Client: The target is the regulatory protein ArsR from Actinomycetes, possibly just one domain of it, and the binder is a nanobody.

Target sequence: MSLRKPTSTPETAQPEHPRHQLAEDLAHPVRFSLTAALAATDETEFAVLRDHLQVSDSVLSRQASALETSGIVRIRKGYIGKRPRTWLSLTKAGRDIWAQHLAALQAIASGS

Starting nanobody: EVQLVESGGGLVQAGGSLRLSCVASGITLSDDAQAWYRQPPGNERDWVATISESITYYADSVKGRFTVSRDNAKNTLYLQMNSLEPEDTATYYCWDDRYRIWGQGTLVTVSS

Modelled complex:
């Protein structure tokens, strides 16, 4: 007497759908754009990034702070002469999270 | 002086579990975000997980099997590793991006 199940699939622990590898913080359009811009550089001055993204000071500050809290962005404050200046960059982990997010988006878009 | 010290590594059979610890001194972990990385023998250091006050992120290869957590009272970061596979064999490091420091590492060997 055979108790063997039908042999339809060899060894599949099915991988999860690629959407599960998306970073929740990077779903927001401004955060996505901010992270993309920072991935292209080592560090970018706040005003340059603001103008590039076409957002207000308050919008950029709020979204950068959210990503800093999540560990994706580093914010460096300093001065040029007497004028305060702020620089933004991706953390080491932020670059890895970004790369995984992009790979997940590509997999989703190609019907994986 | 800022230090991160990992422990809890060892030899384990495939399918087993380990919990790694990273004790911090000179910083308060809850003010910051931390990450776990691993370096398989002869390979580069790969991102594993990131934890902050707001969210956790996991590399695709470990999601669902590994859990990162913190005990703020003990100033200690944890990595719970379940369903271990031979490809999880590596030296595991904790990382703090604000201070740009690594721990010394703890070796995990997963035998088949």
């Amino acid at each position: 007497m055979s108790l063997r199940k039908p042999t339809s699939t060899p060894e599949t622990a099915q991988p999860e759908h690629p959407r599960h590898q998306l970073a929740e913080d990077l779903a927001h359009p401004v955060r996505f754009s901010l992270t993309a811009a920072l991935a292209a550089t080592d560090e970018t001055e706040f005003a340059v990034l603001r103008d590039h993204l076409q957002v207000s000071d308050s919008v950029l500050s709020r979204q950068a702070s959210a990503l800093e809290t999540s560990g994706i962005v580093r914010i460096r404050k300093g001065y040029i002469g007497k004028r305060p200046r702020t620089w933004l960059s991706l953390t080491k982990a932020g670059r890895d999270i970004w790369a995984q997010h992009l790979a997940a988006l590509q997999a989703i878009a190609s019907g994986s | 002086e800022v230090q991160l010290v990992e422990s809890g590594g060892g030899l384990v059979q495939a399918g087993g579990s380990l919990r790694l610890s990273c004790v911090a001194s000179g910083i308060t972990l809850s003010d910051d975000a931390q990450a776990w990385y691993r370096q398989p023998p002869g390979n580069e250091r790969d991102w594993v997980a990131t934890i902050s006050e707001s969210i956790t992120y996991y590399a695709d290869s470990v999601k669902g099997r590994f859990t990162v957590s913190r005990d703020n009272a003990k100033n200690t970061l944890y990595l719970q590793m379940n369903s271990l596979e031979p490809e999880d064999t590596a030296t595991y490091y904790c990382w703090d991006d604000r201070y740009r420091i690594w721990g010394q590492g703890t070796l995990v060997t997963v035998s088949s």

Where is the site?

Consultant: It spans the target's helical residues His20, Gln21, Thr69, Ser70 and much of Lys92 to Gln100, along with loop residues such as Asp25 and Thr91, and Arg74 on a strand. The nanobody meets it with CDR2, CDR3 and framework side chains. Numbering runs sequentially along each chain, without an antibody scheme. Every structure and binding outcome here is computed, not measured.

Client: The starting nanobody is our working design, and substitutions always refer to the binder. What about R98K? Arg98 in CDR3 has no lasting contact with the target.

Consultant: Predicted affinity is much lower. Lys98 makes a backbone hydrogen bond to the target's Arg74 and keeps the positive charge, so the contacts don't explain the drop.

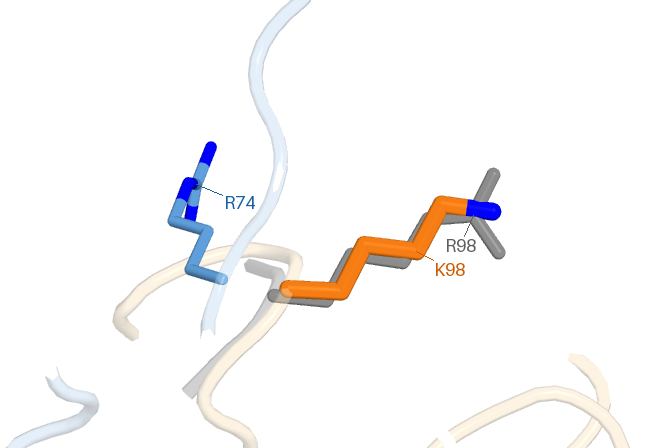
R98K near the target's Arg74, with the old side chain gray, the new one orange and target residues blue. Here and below, any dashes link polar atoms that lie close in one sampled model; some don't hold up in repeat predictions, and the text doesn't count them.

Client: Next come S52R and Y57D together in CDR2. Ser52 hydrogen-bonds to the backbone of the target's Thr69 and touches Ser70. Tyr57 lies against Ala23, Asp25 and Ile97, hydrogen-bonding to Asp25.

Consultant: The pair is expected to hurt badly. No reliable binding arrangement emerges. Arginine may be too large at 52, or aspartate may be repelled by the target's Asp25, but this candidate can't separate the two.

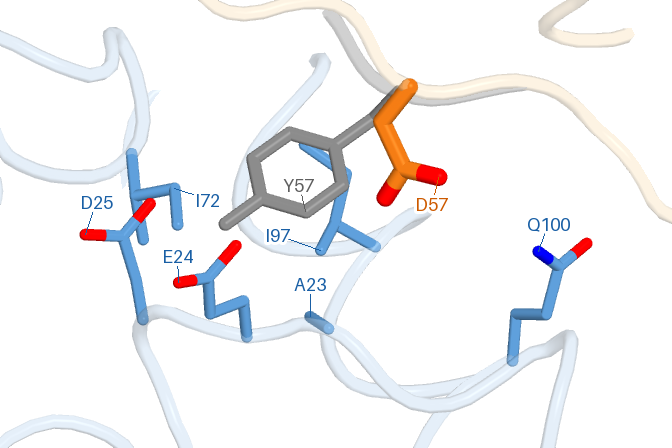
Y57D overlaid on the working design's pose, near the target's Ala23, Asp25 and Ile97.

Client: And Y57H alone, replacing that tyrosine beside the target's Ala23, Asp25 and Ile97?

Consultant: Computed binding goes up, and this becomes the working design. His57 hydrogen-bonds to Asp25 and touches Ser70, Ile72 and Ile97. The binder's Ser54 loses its bond to Ser70, but Ser52 gains one to the Gly71 backbone, while Glu53 and Ile55 reach Thr69. The smaller polar ring probably lets CDR2 settle against that end of the target's helix.

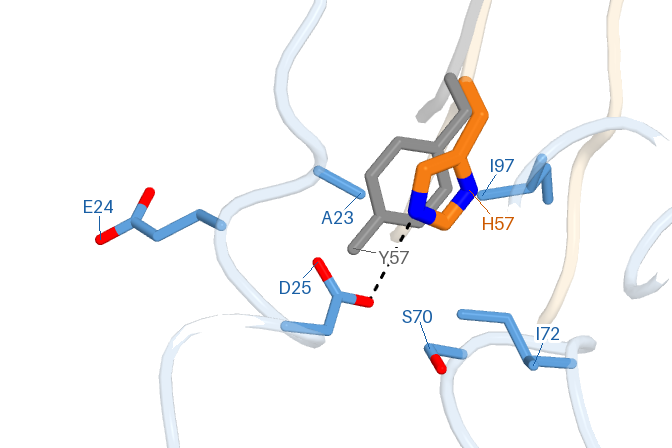
Y57H among the target's Asp25, Ser70, Ile72 and Ile97.

Client: What about T50L with W95G? Thr50 in CDR2 rests on the target's Ala93, and Trp95 in CDR3 on Lys92.

Consultant: The predicted effect is strongly negative. Leu50 touches Gly71, Ala93 and Ile97, while Gly95 offers no consistent contact. The binder moves, losing hydrogen bonds from its Tyr37 and Ser52. Crowding at 50 or losing the large ring beside Lys92 could be responsible.

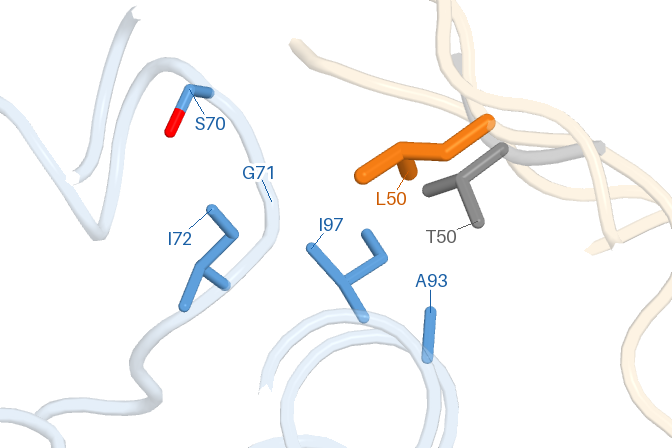
T50L with the target's Gly71, Ala93 and Ile97.

Client: How does Y58H fare? Tyr58 in CDR2 hydrogen-bonds through its backbone to the target's Gln100.

Consultant: Predicted affinity is essentially unchanged, so the tyrosine stays. His58 makes the same bond, which needs no particular side chain.

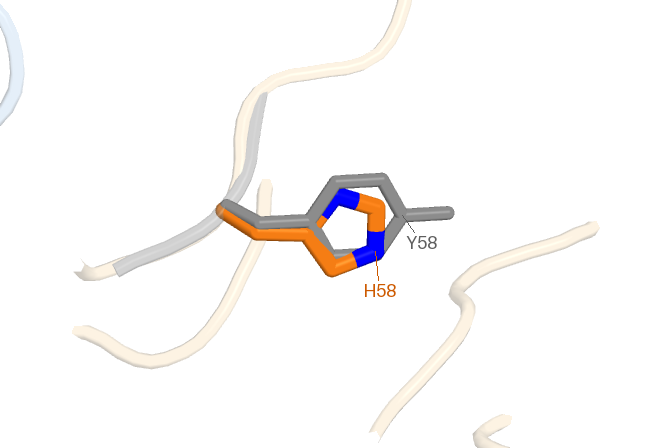
Y58H, with no target residue close enough to draw.

Client: And Y58F, at that same backbone contact with Gln100?

Consultant: Computed binding holds about level, and we keep Tyr58. Phe58 also preserves the bond, suggesting that the tyrosine's hydroxyl contributes little.

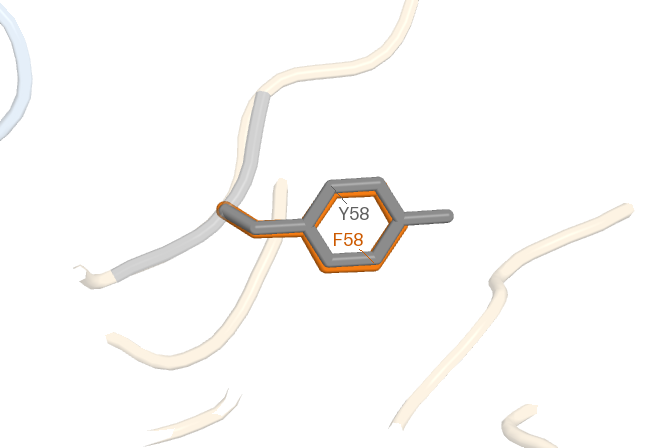
Y58F, with no target residue within drawing range.

Client: Consider D97E in CDR3. Asp97 forms a salt bridge with the target's Arg74, touches Thr91 and hydrogen-bonds to the Lys92 backbone.

Consultant: The predicted effect is neutral, and Asp97 stays. Glu97 trades the salt bridge for a backbone hydrogen bond to Arg74, still touches Thr91, and bonds to the backbones of both Lys92 and Ala93. The longer acid seems to make up for what it loses.

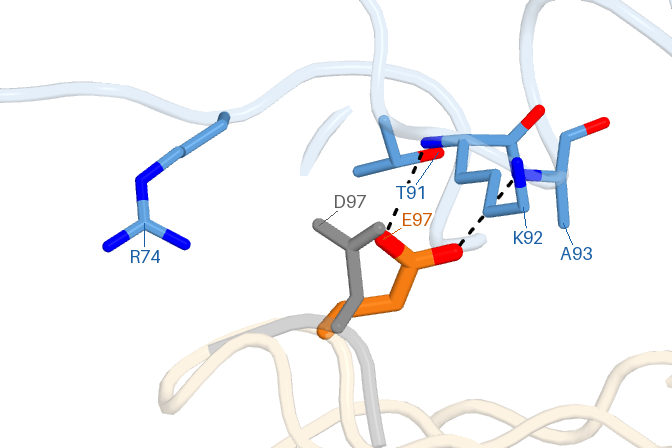
D97E beside the target's Arg74, Thr91, Lys92 and Ala93.

Client: What does T50Y do, where the threonine meets the target's Ala93?

Consultant: It is predicted to diminish binding sharply. The complex can't be modelled with confidence. There is probably too little room for a large side chain here, which would also fit the leucine candidate.

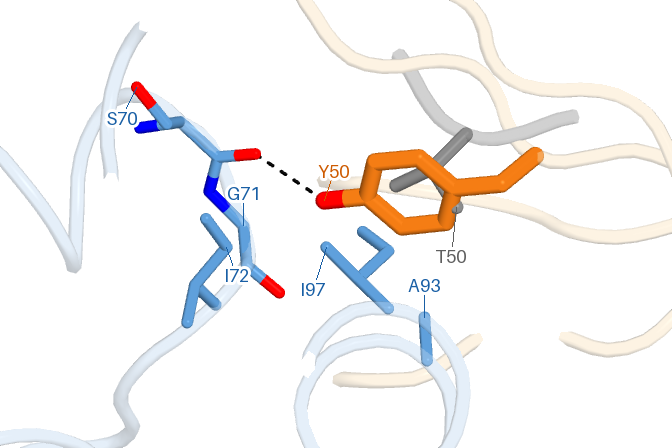
T50Y near the target's Ser70, Gly71, Ala93 and Ile97.

Client: Then R100G in CDR3. Arg100 sits close to the target's Arg74, positive charge near positive charge.

Consultant: Predicted affinity is lower. Gly100 makes no persistent contact. Removing an apparent repulsion isn't enough, perhaps because arginine supports the loop's shape, though the contacts don't show that.

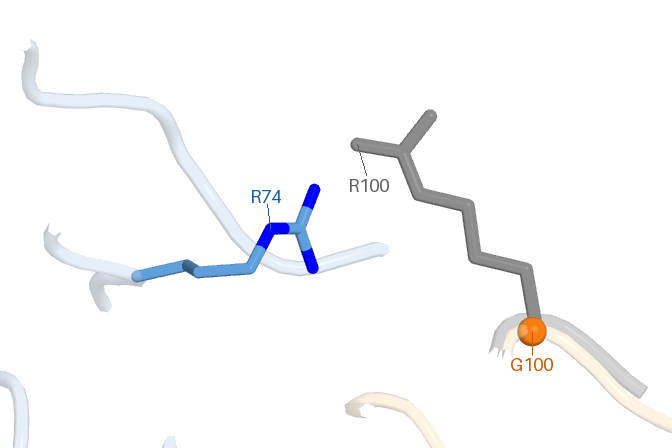
R100G near the target's Arg74.

Client: What about I55Y in CDR2? In the working design, Ile55 leans on the target's Thr69 and Ser70.

Consultant: Computed binding goes down. Tyr55 lies against Glu24 and Asp25 instead. The binder's Thr50 loses Ala93, Ser52 its bond to Gly71, and Glu53 its contact with Thr69. The bulky ring seems to draw CDR2 away from the helix end.

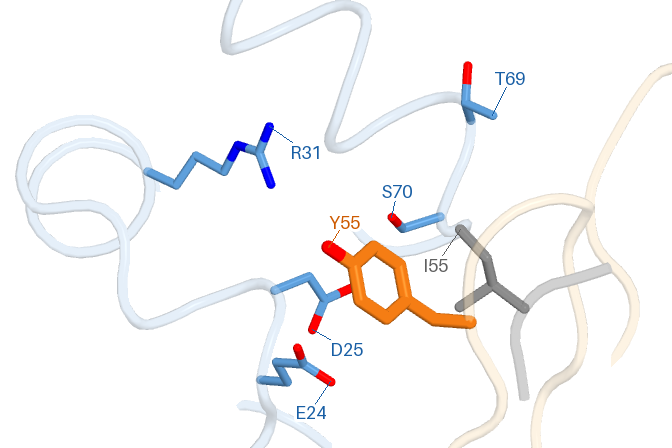
I55Y with the target's Glu24, Asp25, Thr69 and Ser70.

Client: Take H57R with D97A. His57 bonds to the target's Asp25 and touches Ser70, Ile72 and Ile97, while the binder's Asp97 engages Arg74, Thr91 and Lys92.

Consultant: Together they are expected to hurt severely. The prediction yields no trustworthy placement. Arginine may not fit the histidine's space, and alanine can't make the acid's polar contacts, so either could account for it.

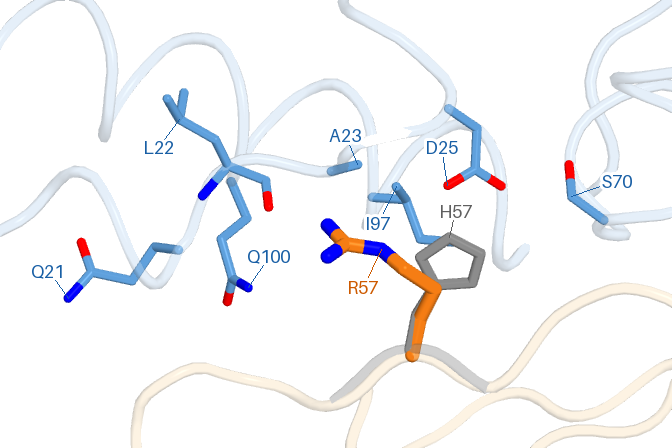
H57R overlaid on the working design's pose, near the target's Asp25, Ser70 and Ile97.

Client: And D97K by itself, replacing the acid paired with the target's Arg74?

Consultant: Predicted affinity is far lower. Again, no dependable complex appears. Lysine would put a positive charge between the target's Arg74 and Lys92, a likely source of repulsion where both acids are tolerated.

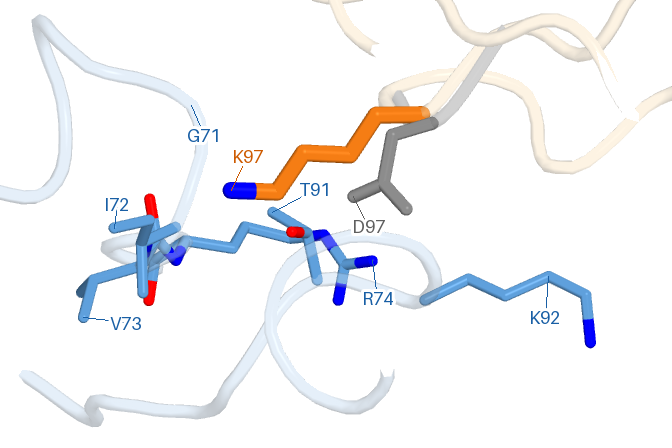
D97K overlaid on the working design's pose, near the target's Arg74, Thr91 and Lys92.

Client: How about I55H with R100E? Ile55 touches the target's Thr69 and Ser70, and Arg100 is near Arg74.

Consultant: The predicted effect is negative. Glu100 does form a salt bridge with Arg74, and His55 touches Asp25 and Ser70. However, CDR2's hydrogen bonds rearrange, His57 loses Ile72, and the binder's Asp97 loses its bond to Lys92. The new bridge apparently doesn't offset the disturbance, whichever substitution causes it.

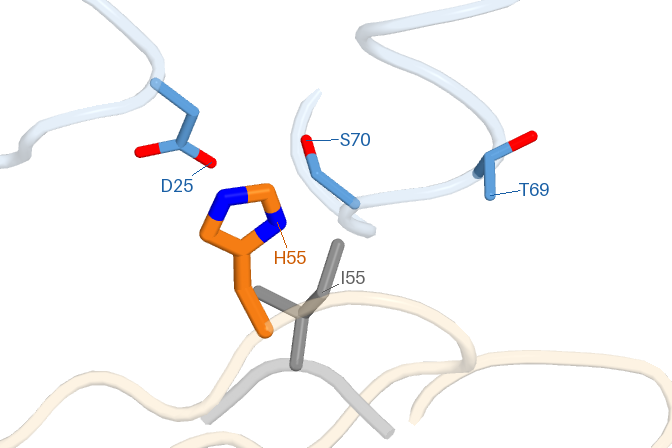
I55H near the target's Asp25, Thr69 and Ser70.

Client: Now I55T with D97N, changing the isoleucine on the target's Thr69 and Ser70 and the aspartate bridging to Arg74.

Consultant: Computed binding goes down steeply. Thr55 hydrogen-bonds to Asp25. Asn97 keeps Thr91 and makes hydrogen bonds with Gly71 and Arg74, but no salt bridge. CDR2 also loses contacts with Thr69, Gly71 and Ile72. The missing negative charge is a plausible cause, though the threonine may contribute.

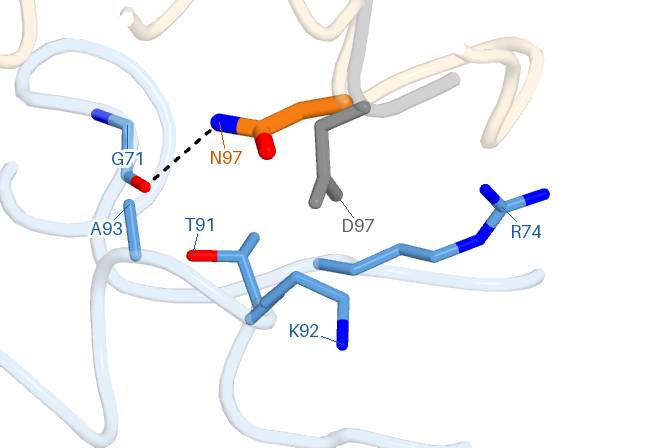
D97N among the target's Gly71, Arg74, Thr91 and Lys92.

Client: What about Y58F with R100D? Tyr58 has its backbone bond to the target's Gln100, and the binder's Arg100 neighbours Arg74.

Consultant: This candidate is predicted to diminish binding greatly. Phe58 keeps its bond, while Asp100 only grazes Lys92 and the binder's Asp97 loses its bond to that residue's backbone. Since Y58F alone is neutral in the predictions, R100D is the likely cause. A second acid may unsettle Asp97, which loses the same bond in the Glu100 candidate.

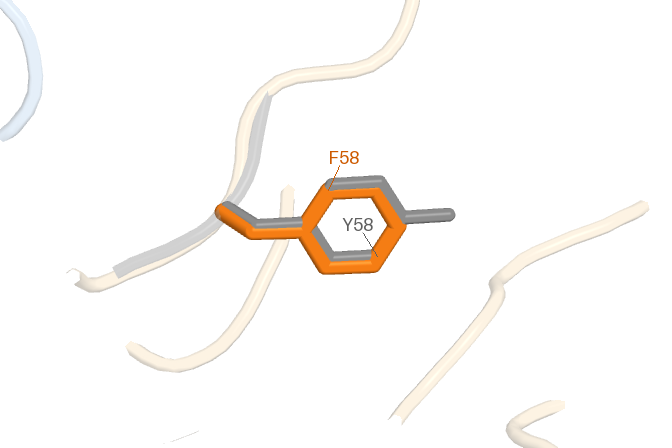
Y58F in this paired candidate, with no target residue near enough to draw.

Client: And E53R with I55L in CDR2? Both original residues touch the target's Thr69, and Ile55 also meets Ser70.

Consultant: Predicted affinity is about the same, so neither is adopted. Arg53 and Leu55 reproduce those contacts. Leucine is close to isoleucine in size, and charge seems to matter little at 53, although opposing effects could cancel.

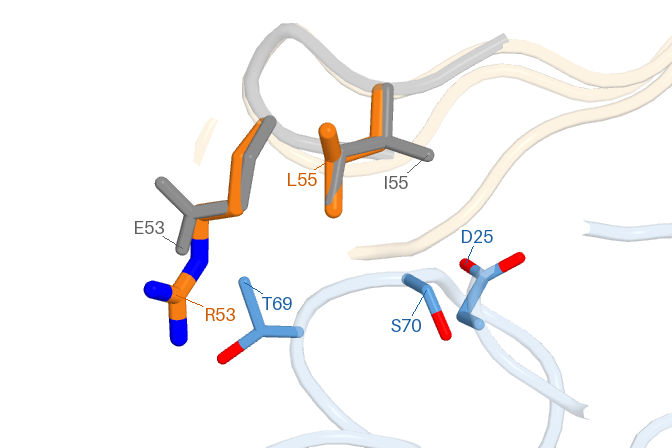
E53R and I55L near the target's Asp25, Thr69 and Ser70.

Client: What about S52A with I55S? Ser52 hydrogen-bonds to the backbones of the target's Thr69 and Gly71 and touches Ser70. Ile55 rests on Thr69 and Ser70.

Consultant: The pair is predicted to boost binding, and both enter the working design. Ala52 and Ser55 touch Ser70, and Ser55 hydrogen-bonds to Asp25, while His57 gives up Asp25 and Ile72. The binder's Glu53 and Ser54 gain backbone-to-backbone bonds with Thr69, and Trp47 reaches Ala93. Smaller side chains probably let the loop draw closer, but neither substitution can be credited alone.

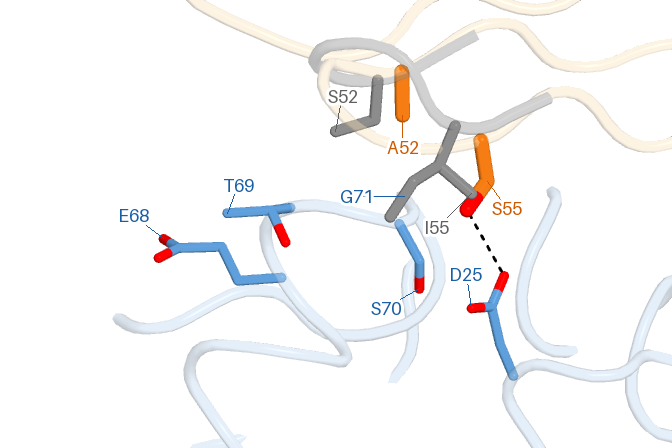
S52A and I55S with the target's Asp25, Thr69, Ser70 and Gly71.

Client: Which design comes out best overall?

Consultant: The one carrying S52A, I55S and Y57H. Its predicted affinity is much higher than the starting nanobody's, and its interface is modelled with confidence.

Final sequence: EVQLVESGGGLVQAGGSLRLSCVASGITLSDDAQAWYRQPPGNERDWVATIAESSTHYADSVKGRFTVSRDNAKNTLYLQMNSLEPEDTATYYCWDDRYRIWGQGTLVTVSS

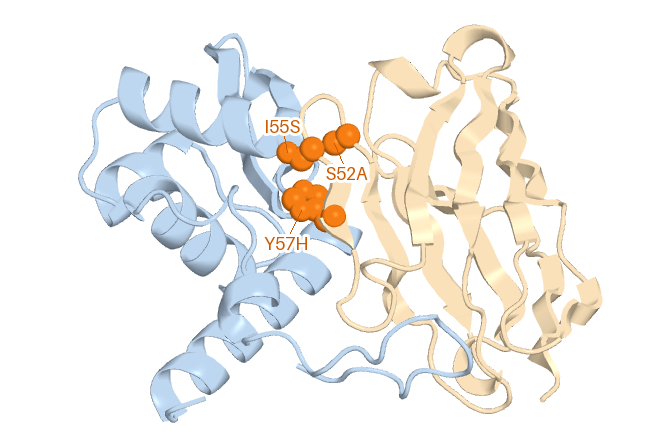
The whole final complex, with the target pale blue, the binder pale orange and the side chains that differ from the start as orange spheres.

Client: So what does this target want from a binder?

Consultant: The predictions favor a compact CDR2 against the target's Thr69 and Ser70. That means small residues at 52 and 55, as the alanine and serine pair, with histidine at 57 and threonine kept at 50. In CDR3 they favor an acid at 97, near the target's Arg74 and the backbone of Lys92, and keeping the arginines at 98 and 100 for reasons the contacts leave unclear.

The binder's aromatic Tyr37, Trp47, Trp95 and Trp102 cover the target's Lys92, Ala93, Asp96 and Ile97, while its Asp60 and Lys63 hydrogen-bond to Gln21 and His20. None of these is varied alone, so their individual worth is uncertain. Position 58 accepts other rings, and 53 appears tolerant.

The predictions argue against bulky rings at 50 or 55, a positive charge at 97, and glycine or an acid at 100, however inviting the target's Arg74 looks as a partner.